Design review of a nanobody against an HD domain-containing protein

The starting design is a 119-residue nanobody that meets its target, an HD domain-containing protein from Chloroflexota, mainly through CDR1 and CDR2. Every structure and outcome described here is a prediction, and none rests on a measurement.

Target sequence: MPKSNKKSSNKKKPWRKTVKKAMKKATEAEAEQRFGTADPLFNYRWEHVTAVVTLALKLAELTGADAEVVEAAAWLHDVRKDTAANHAREGAKAAHEILPTTDFPKKKIGHVAKVIRSHQGLWRKKPLKDLEAQVLWDADKLAKIGLTSLFHFMPLIVMQGNGRTTPSLIENARSNNKWLPKTVSSMHTEPAKKAAKKRLKRFNKLLKNLEAELQGEDLLD

Starting design: EVQLLESGGGEVQPGGSLRLSCAASGFDVEISELSWYRQAPGKQREWVSHIELFGITYYAESVKGRFTISRDNAKNTLYLQMSSLRAEDTAVYYCARINNEDDDEEIVWGQGTLVTVKP

A model of the two together, with the target as the first chain:
């Protein structure tokens, strides 16, 4: 046992490493539940959360949101996905359990928890008012729109035993237009509104082009 | 109006199987988050399984590997396939639409269907 003790003294763990590890462990537990292994062929939850962190940090920079609040909330937002419909509330509780053990500023922990609590859903009628909550919402929903969402969801659908043919994968993706316009309309920040519209347009154009290639329609040019 | 109607409950021997159905009206199951819950006599209602958009599924530890949630979008119906049933699975089973966190949204419950696993 090191006297790491000599390590600088701090008994407090680095917060970023701690939240990443908690989320990775949660993704492994989810995969074990769903696929019988902590090491699935494609870890959708991890890919989703890391994409959300990237988008949330860029949105925080563009909007002036508190990057520490946004990043911690983004890492932890799905840490309790095992509780399904309660996951936003339970994720907020997890933030209150995890962050005090770290060097994260204690006075910001309540704000992280509130941001996580308000992220659930795919679209909403009433806009969120807190800037950091808006940023997490926008990042989380942007990650589900556009070309990246196809690469996140298609492997997952196949691993779940669905999507047995390329046309069925395309049709599953196309059916997202039942909700995607509502999600696009639910964006709060100006950069996210603009990006969401572009992502939806690219998504539908890609599906149209894929369908045309499968039918050899591009041979008729 | 949003409605949920469960069916498929009944009596079954230990180790047996049942499939519960939940016919939905007033909304599209394909774009909804849906769950099964159960309530045994004298106990609190507990979560059993959930399916969210894109077909991602979740299960309580007590039913993992034995129950399968699924949906049929053309029939607008949610299913719970139960196998390897045990006495402790005896409960009234409810489907629920759990959804879209608008501040004024409420969970919509079905009326429930009784599953009895004989001792």
């Amino acid at each position: 046992m090191p006297k790491s003790n000599k390590k600088s003294s701090n008994k407090k763990k680095p917060w970023r490493k701690t939240v990443k590890k908690a989320m990775k462990k949660a993704t492994e537990a989810e995969a074990e539940q769903r696929f019988g292994t902590a090491d699935p062929l494609f870890n959708y939850r991890w890919e989703h959360v890391t994409a959300v962190v990237t988008l949330a940090l860029k949105l925080a920079e563009l909007t002036g949101a508190d990057a520490e609040v946004v990043e911690a909330a983004a890492w932890l937002h799905d840490v309790r996905k095992d509780t399904a419909a309660n996951h936003a509330r339970e994720g907020a509780k997890a933030a209150h359990e995890i962050l005090p053990t770290t060097d994260f500023p204690k006075k910001k922990i309540g704000h992280v928890a509130k941001v996580i609590r308000s992220h659930q859903g795919l679209w909403r009628k009433k806009p969120l008012k807190d800037l950091e909550a808006q940023v997490l919402w926008d990042a989380d929903k942007l990650a589900k729109i556009g070309l990246t969402s196809l690469f996140h969801f298609m492997p997952l659908i196949v691993m779940q035993g669905n999507g047995r043919t390329t046309p069925s994968l395309i049709e599953n993706a196309r059916s997202n237009n039942k909700w995607l316009p509502k999600t696009v309309s639910s964006m709060h920040t100006e950069p996210a509104k603009k990006a969401a519209k572009k992502r939806l347009k690219r998504f539908n154009k890609l599906l149209k082009n894929l369908e045309a290639e499968l039918q050899g329609e591009d041979l008729l040019d | 109006e949003v409605q949920l109607l469960e069916s498929g409950g009944g009596e079954v021997q230990p180790g047996g199987s049942l499939r519960l159905s939940c016919a939905a009206s007033g909304f599209d199951v394909e774009i909804s988050e849906l769950s099964w819950y159960r309530q045994a006599p004298g106990k609190q209602r507990e979560w059993v399984s959930h399916i969210e958009l894109f077909g991602i599924t979740y299960y309580a530890e007590s039913v993992k590997g034995r129950f399968t949630i699924s949906r049929d979008n053309a029939k607008n119906t949610l299913y719970l396939q139960m196998s390897s049933l045990r006495a402790e699975d005896t409960a009234v089973y409810y489907c629920a639409r759990i959804n879209n966190e608008d501040d004024d949204e409420e969970i919509v419950w079905g009326q429930g269907t009784l599953v009895t696993v004989k001792p």

Numbering runs sequentially along each chain, with no antibody scheme. In CDR1, Asp28 and Glu30 form salt bridges with target Lys178, and Ile31 lies against that lysine and target Trp179. In CDR2, Leu53, Phe54 and Ile56 cover a largely nonpolar surface that includes target Leu122, Phe153, Leu156 and Trp179, while binder Glu52 pairs with target Lys81. CDR3 reaches target Ala85 through Ile98, and the loop at target Lys125 and Lys126 through Asp102. This design is the first baseline.

Assuming the binder acquires Glu30His/Ile56Asp/Tyr59Leu, the complex is predicted to be less stable. The mutations remove the acid that pairs with target Lys178 and put a charge where isoleucine meets target Arg34 and Leu156. Binder Tyr59 bonds to target Gln33 through its backbone, which leucine could in principle preserve. The variant cannot be placed reliably on the target, so the cause stays open.

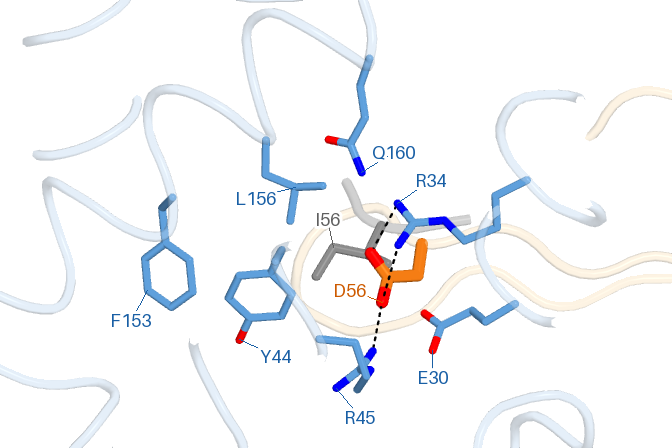
Ile56Asp near target Arg34, Arg45 and Leu156, with the old side chain in gray, the new one in orange and target residues in blue. Each close-up shows one of several predicted models, with close polar atoms joined by dashes; only those that persist from model to model count as bonds in the text.

For the Ile56Asp/Thr57Trp/Asn100Met variant, we'd expect binding on par with the baseline's. Asp56 gives up target Leu156 but forms salt bridges with target Arg34 and Arg45. Trp57 settles against target Gln160 and Met100 against target Gln120, both replacing residues with little contact. These gains may offset the lost nonpolar contact, but the mutations are not kept.

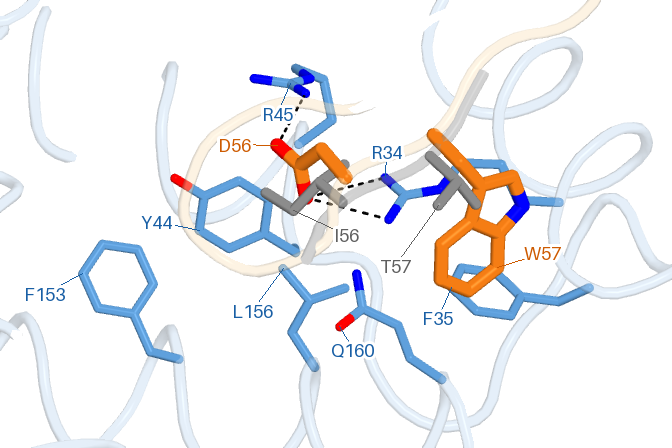
Ile56Asp and Thr57Trp with target Arg34, Arg45, Leu156 and Gln160.

The predicted effect of Ile56Tyr on binding is negative. With a single mutation, the loss belongs to position 56. Isoleucine fits against target Arg34 and Leu156, and the larger ring may not fit that space, although there is no dependable model of the new complex to confirm it.

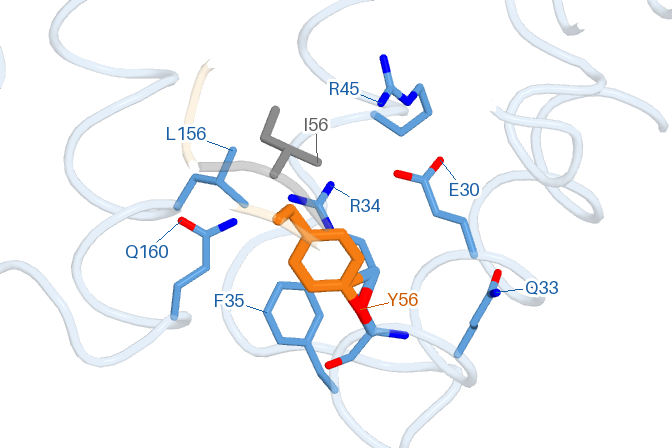
Ile56Tyr with target Arg34, Arg45 and Leu156.

I'd call Glu30Trp/Phe54His neutral for predicted binding. Trp30 still lies along target Lys178, but loses the salt bridge and a hydrogen bond to target Ser175. His54 stays against target Phe153 and Asn176, adding a hydrogen bond to the latter while losing target Trp179. Neither original side chain seems indispensable, and the baseline stands.

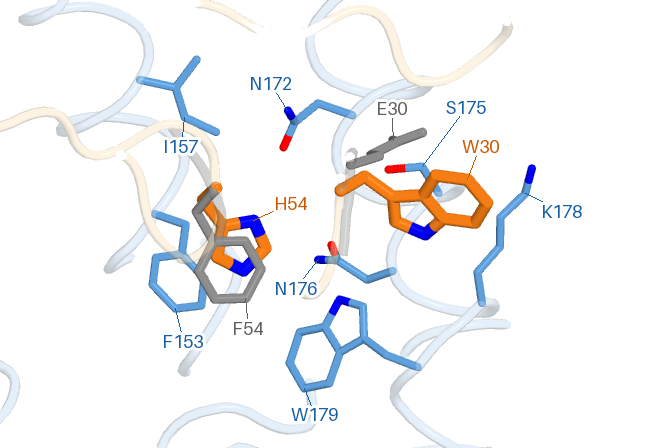
Phe54His and Glu30Trp with target Phe153, Asn176, Lys178 and Trp179.

The binder with His50Trp/Tyr58Trp/Tyr59Asn is expected to bind about as avidly as the baseline. Trp50 keeps target Ala84 and exchanges target Ala85 for Lys81. Trp58 rests on target Glu30, Lys81 and Asp82, where tyrosine only grazes the surface, and Asn59 loses the backbone hydrogen bond to target Gln33. The larger rings bring no net benefit in this combination.

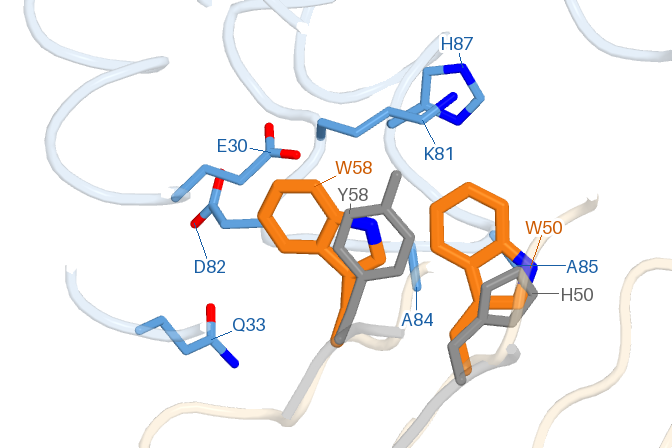
Tyr58Trp and His50Trp with target Glu30, Lys81, Asp82 and Ala84.

Set against the baseline, the Tyr59Phe variant is indistinguishable in computed binding. The hydrogen bond to target Gln33 comes from the binder's backbone and survives, which suggests that the hydroxyl adds little. Elsewhere, binder Glu30 loses its close packing with target Lys178 at no evident cost. Tyrosine stays.

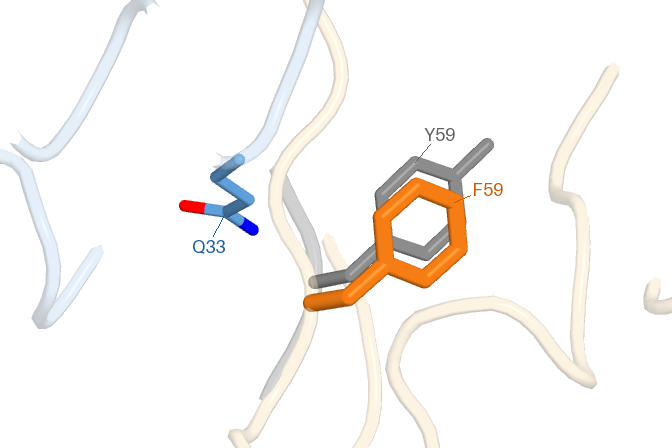
Tyr59Phe beside target Gln33.

If the binder acquires Ile56Gln/Asn100Asp, the modelled complex becomes less stable. Glutamine puts a polar amide where isoleucine meets target Leu156, and aspartate adds a charge near target Gly121, Leu122 and Trp123. No trustworthy arrangement of the two proteins emerges, and either mutation could be responsible.

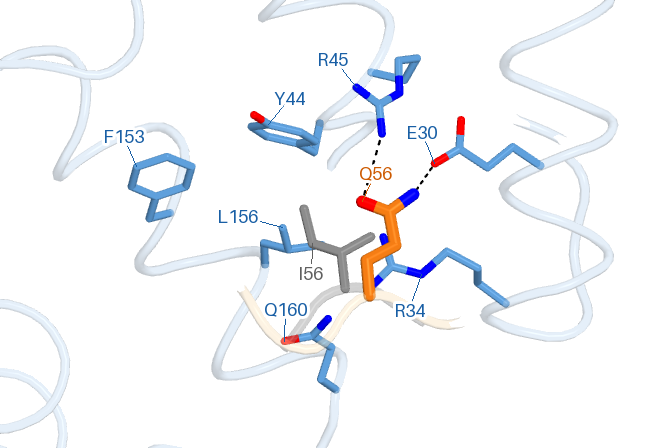
Ile56Gln with target Arg34, Tyr44 and Leu156.

For Asp28Asn/Ile31Val/Thr57Arg, we'd expect weaker binding than the baseline's. Asn28 lacks the charge for a salt bridge with target Lys178, and Val31 shortens a side chain that reaches target Lys178 and Trp179. Arg57 brings a positive charge close to target Arg34. Each is a plausible cost, but the variant's position on the target is too uncertain to say more.

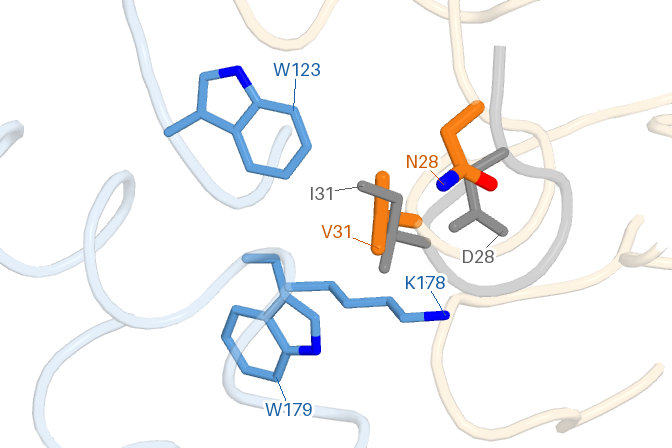
Ile31Val and Asp28Asn with target Trp123, Lys178 and Trp179.

The computed effect of Leu53Arg/Gly55His/Asn100Gly on binding is neutral. Arg53 holds on to target Leu122 but loses target Trp179. His55 gains a backbone hydrogen bond to target Gln160 and touches target Asn162, while Gly100 is as loosely engaged as the asparagine it replaces. Gains and losses may cancel, and the starting design remains the baseline.

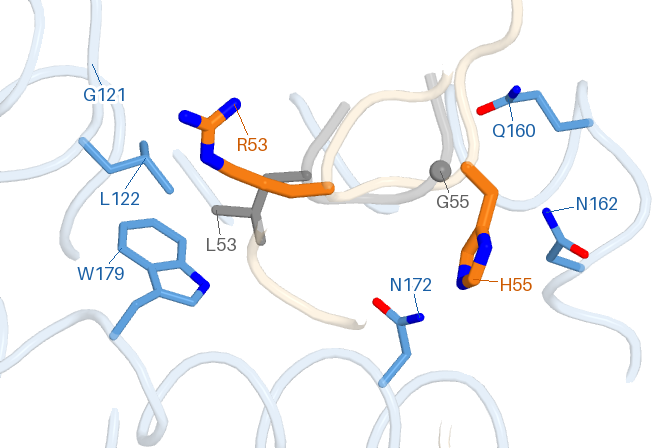
Leu53Arg and Gly55His with target Leu122, Gln160, Asn162 and Trp179.

I'd call Asn100Phe/Asp102Thr a winner for predicted binding, by a wide margin. Where asparagine only skims the target, Phe100 sits against target Ala85, Gln120 and Gly121, whose small alanine and glycine plausibly leave room for a flat ring. Thr102 gives up aspartate's hydrogen bonds to the backbone of target Lys125 and Lys126, and only brushes target Arg124. The contacts point toward the ring, but the two mutations are not tested separately. Both enter the baseline.

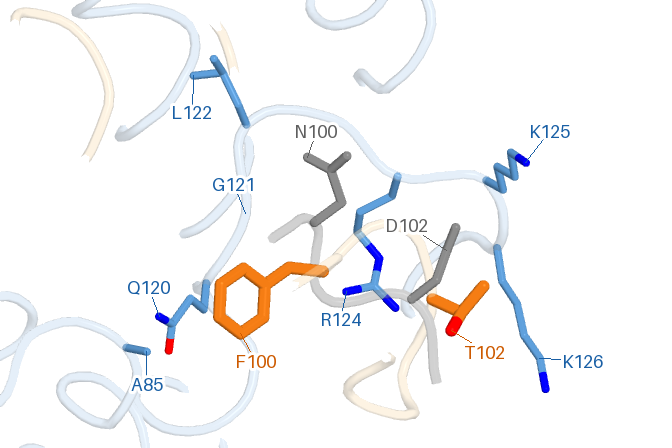
Asn100Phe and Asp102Thr with target Ala85, Gln120, Gly121, Arg124 and Lys125.

The binder with Gly55Asp is predicted to bind more avidly than this new baseline. Glycine and aspartate alike make only marginal contact with target Gln160, so the contacts do not explain the gain. An extra negative charge may suit a site rich in lysine and arginine, though that is conjecture. Asp55 is carried forward.

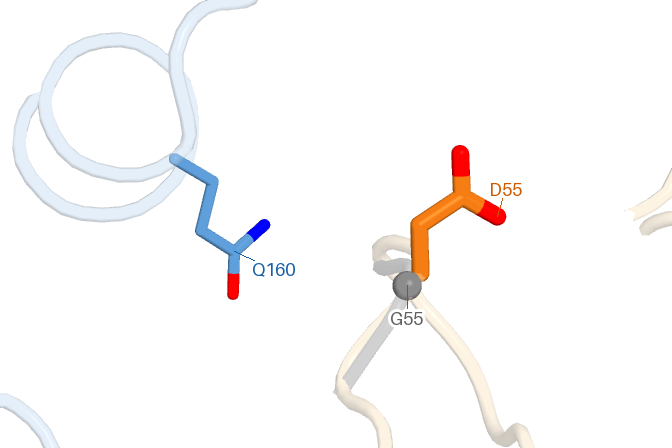
Gly55Asp beside target Gln160.

When Glu101Tyr/Asp103Lys is set against the baseline, its computed binding is far inferior. In the baseline, Glu101 hydrogen-bonds to target Trp123 and holds target Lys125 by both a salt bridge and a bond between backbones, while Asp103 pairs with target Arg124 and Lys126. Tyr101 merely leans on target Trp123 and Arg124, and Lys103 finds no lasting partner. The likely cause is lost charge complementarity, with two acids removed and a lysine added beside a basic loop.

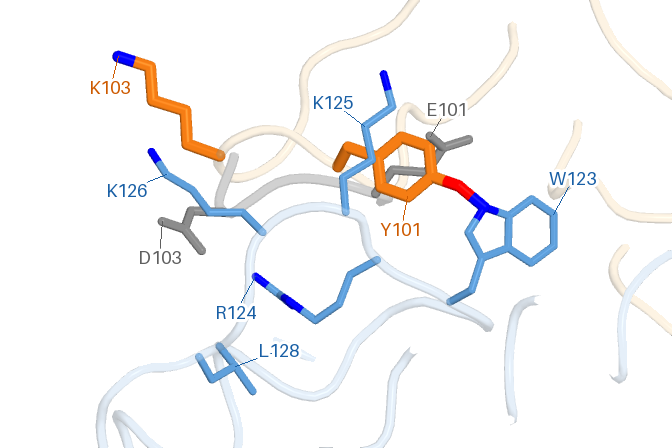
Glu101Tyr and Asp103Lys with target Trp123, Arg124, Lys125 and Lys126.

Assuming the binder takes on Glu30Ser/Asn99Thr/Asp104Glu, the complex is predicted to be more stable. Ser30 replaces glutamate's contacts with target Ser175 and Lys178 by a hydrogen bond to the lysine. Binder positions 99 and 104 have no persistent contact before or after. Elsewhere, binder Ile56 gains target Tyr44, and binder Glu101 and Thr102 add backbone hydrogen bonds to target Lys126 and Arg124, respectively. The benefit may therefore be indirect, through a better-seated CDR3. All three mutations join the baseline.

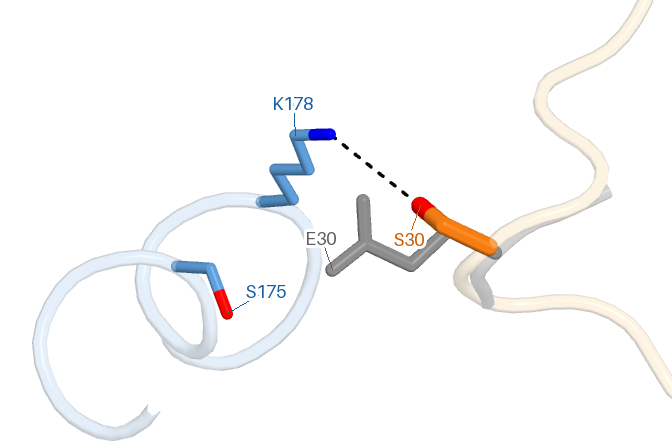
Glu30Ser with target Ser175 and Lys178.

For the Asp28Trp/Glu105Gln variant, we'd expect binding to be weaker than the baseline's. Trp28 lies against target Lys178 but cannot form the salt bridge, and binder Ser30 loses its hydrogen bond to the same lysine. Gln105 gains a hydrogen bond to the backbone of target Ala85, and binder Ile56 and Ile98 pick up target Arg34 and Ala85, respectively. These additions apparently fail to repay the lost polar hold on the lysine.

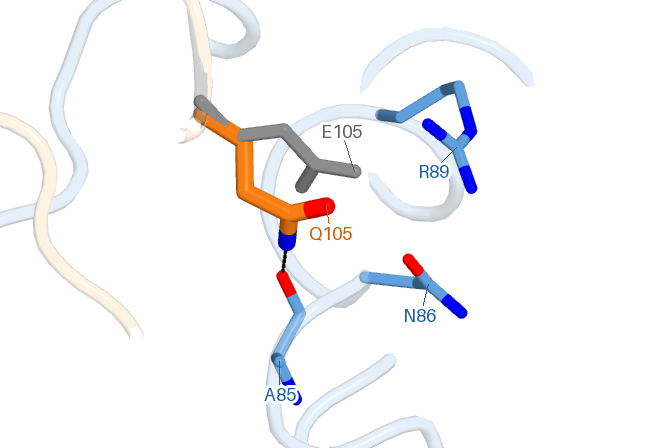
Glu105Gln with target Ala85, Asn86 and Arg89.

The predicted effect of Phe54Leu on binding is neutral. Leucine keeps target Phe153 and Leu156 and the backbone hydrogen bond to target Gln160, and trades target Trp179 for Ile157. This patch seems to accept an aliphatic side chain as readily as a ring. The baseline keeps phenylalanine.

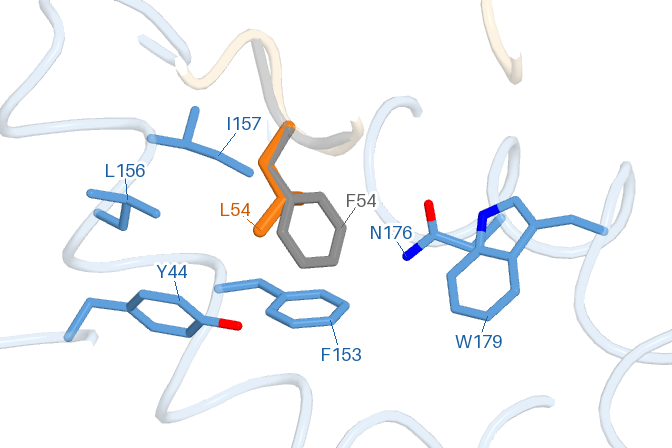
Phe54Leu with target Phe153, Leu156, Ile157 and Trp179.

I'd call Ile98Tyr/Phe100Asn/Thr102Asp a heavy loser for predicted binding. Returning positions 100 and 102 to their starting residues removes the ring from target Ala85, Gln120 and Gly121, along with threonine's contacts with target Arg124 and Lys126. Binder Glu101 also loses its hold on target Trp123 and its packing against target Lys125. Tyr98 reaches target Ala85 and Gln120, and binder Glu33 gains a hydrogen bond to that glutamine, without making up the loss. This suggests that Phe100 and Thr102 together also help position the residue between them.

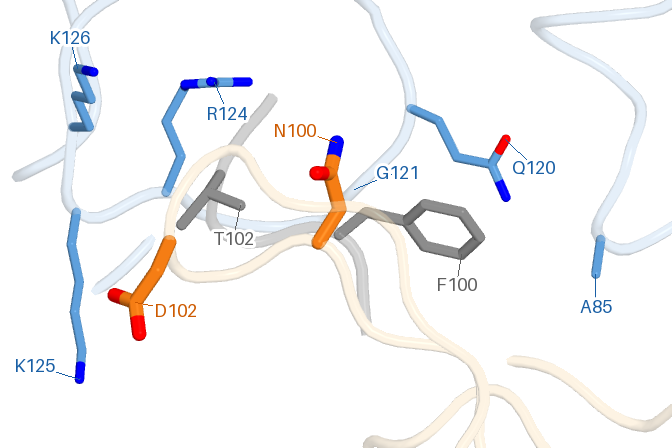
Phe100Asn and Thr102Asp with target Ala85, Gln120, Gly121, Arg124 and Lys126.

The best design overall carries Glu30Ser/Gly55Asp/Asn99Thr/Asn100Phe/Asp102Thr/Asp104Glu. It is predicted to bind far better than the starting design, and its interface is modelled with confidence.

Final design: EVQLLESGGGEVQPGGSLRLSCAASGFDVSISELSWYRQAPGKQREWVSHIELFDITYYAESVKGRFTISRDNAKNTLYLQMSSLRAEDTAVYYCARITFETDEEEIVWGQGTLVTVKP

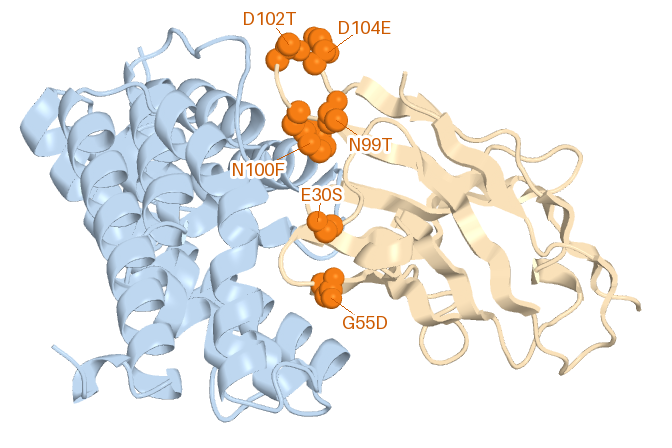
The whole final complex, with the target in pale blue, the binder in pale orange and the side chains that differ from the start as orange spheres.

The predictions favor, above all, a CDR3 that combines an aromatic anchor with acids. Phe100 covers target Ala85, Gln120 and Gly121, while Glu101, Thr102 and Asp103 follow the target's basic loop from Trp123 to Lys126. The largest losses come with replacing Phe100 and Thr102, or Glu101 and Asp103, so these are best kept as pairs. In CDR1, the favored arrangement surrounds target Lys178 with an acid at 28, a small polar residue at 30 and isoleucine at 31. Both variants lacking Asp28 fare worse, though each carries other mutations.

In CDR2, the favored design keeps nonpolar side chains at 53, 54 and 56 against target Leu122, Phe153, Leu156 and Trp179, with binder Glu52 paired to target Lys81 and aspartate at 55. Position 54 accepts leucine, whereas 56 is safest as isoleucine: tyrosine is worse on its own, and polar replacements at best break even in combination. The predictions argue against extra bulk at 56, against trading acids for neutral or positive side chains opposite the basic loop, and against counting on added tryptophans, which make contacts but appear in no improved variant.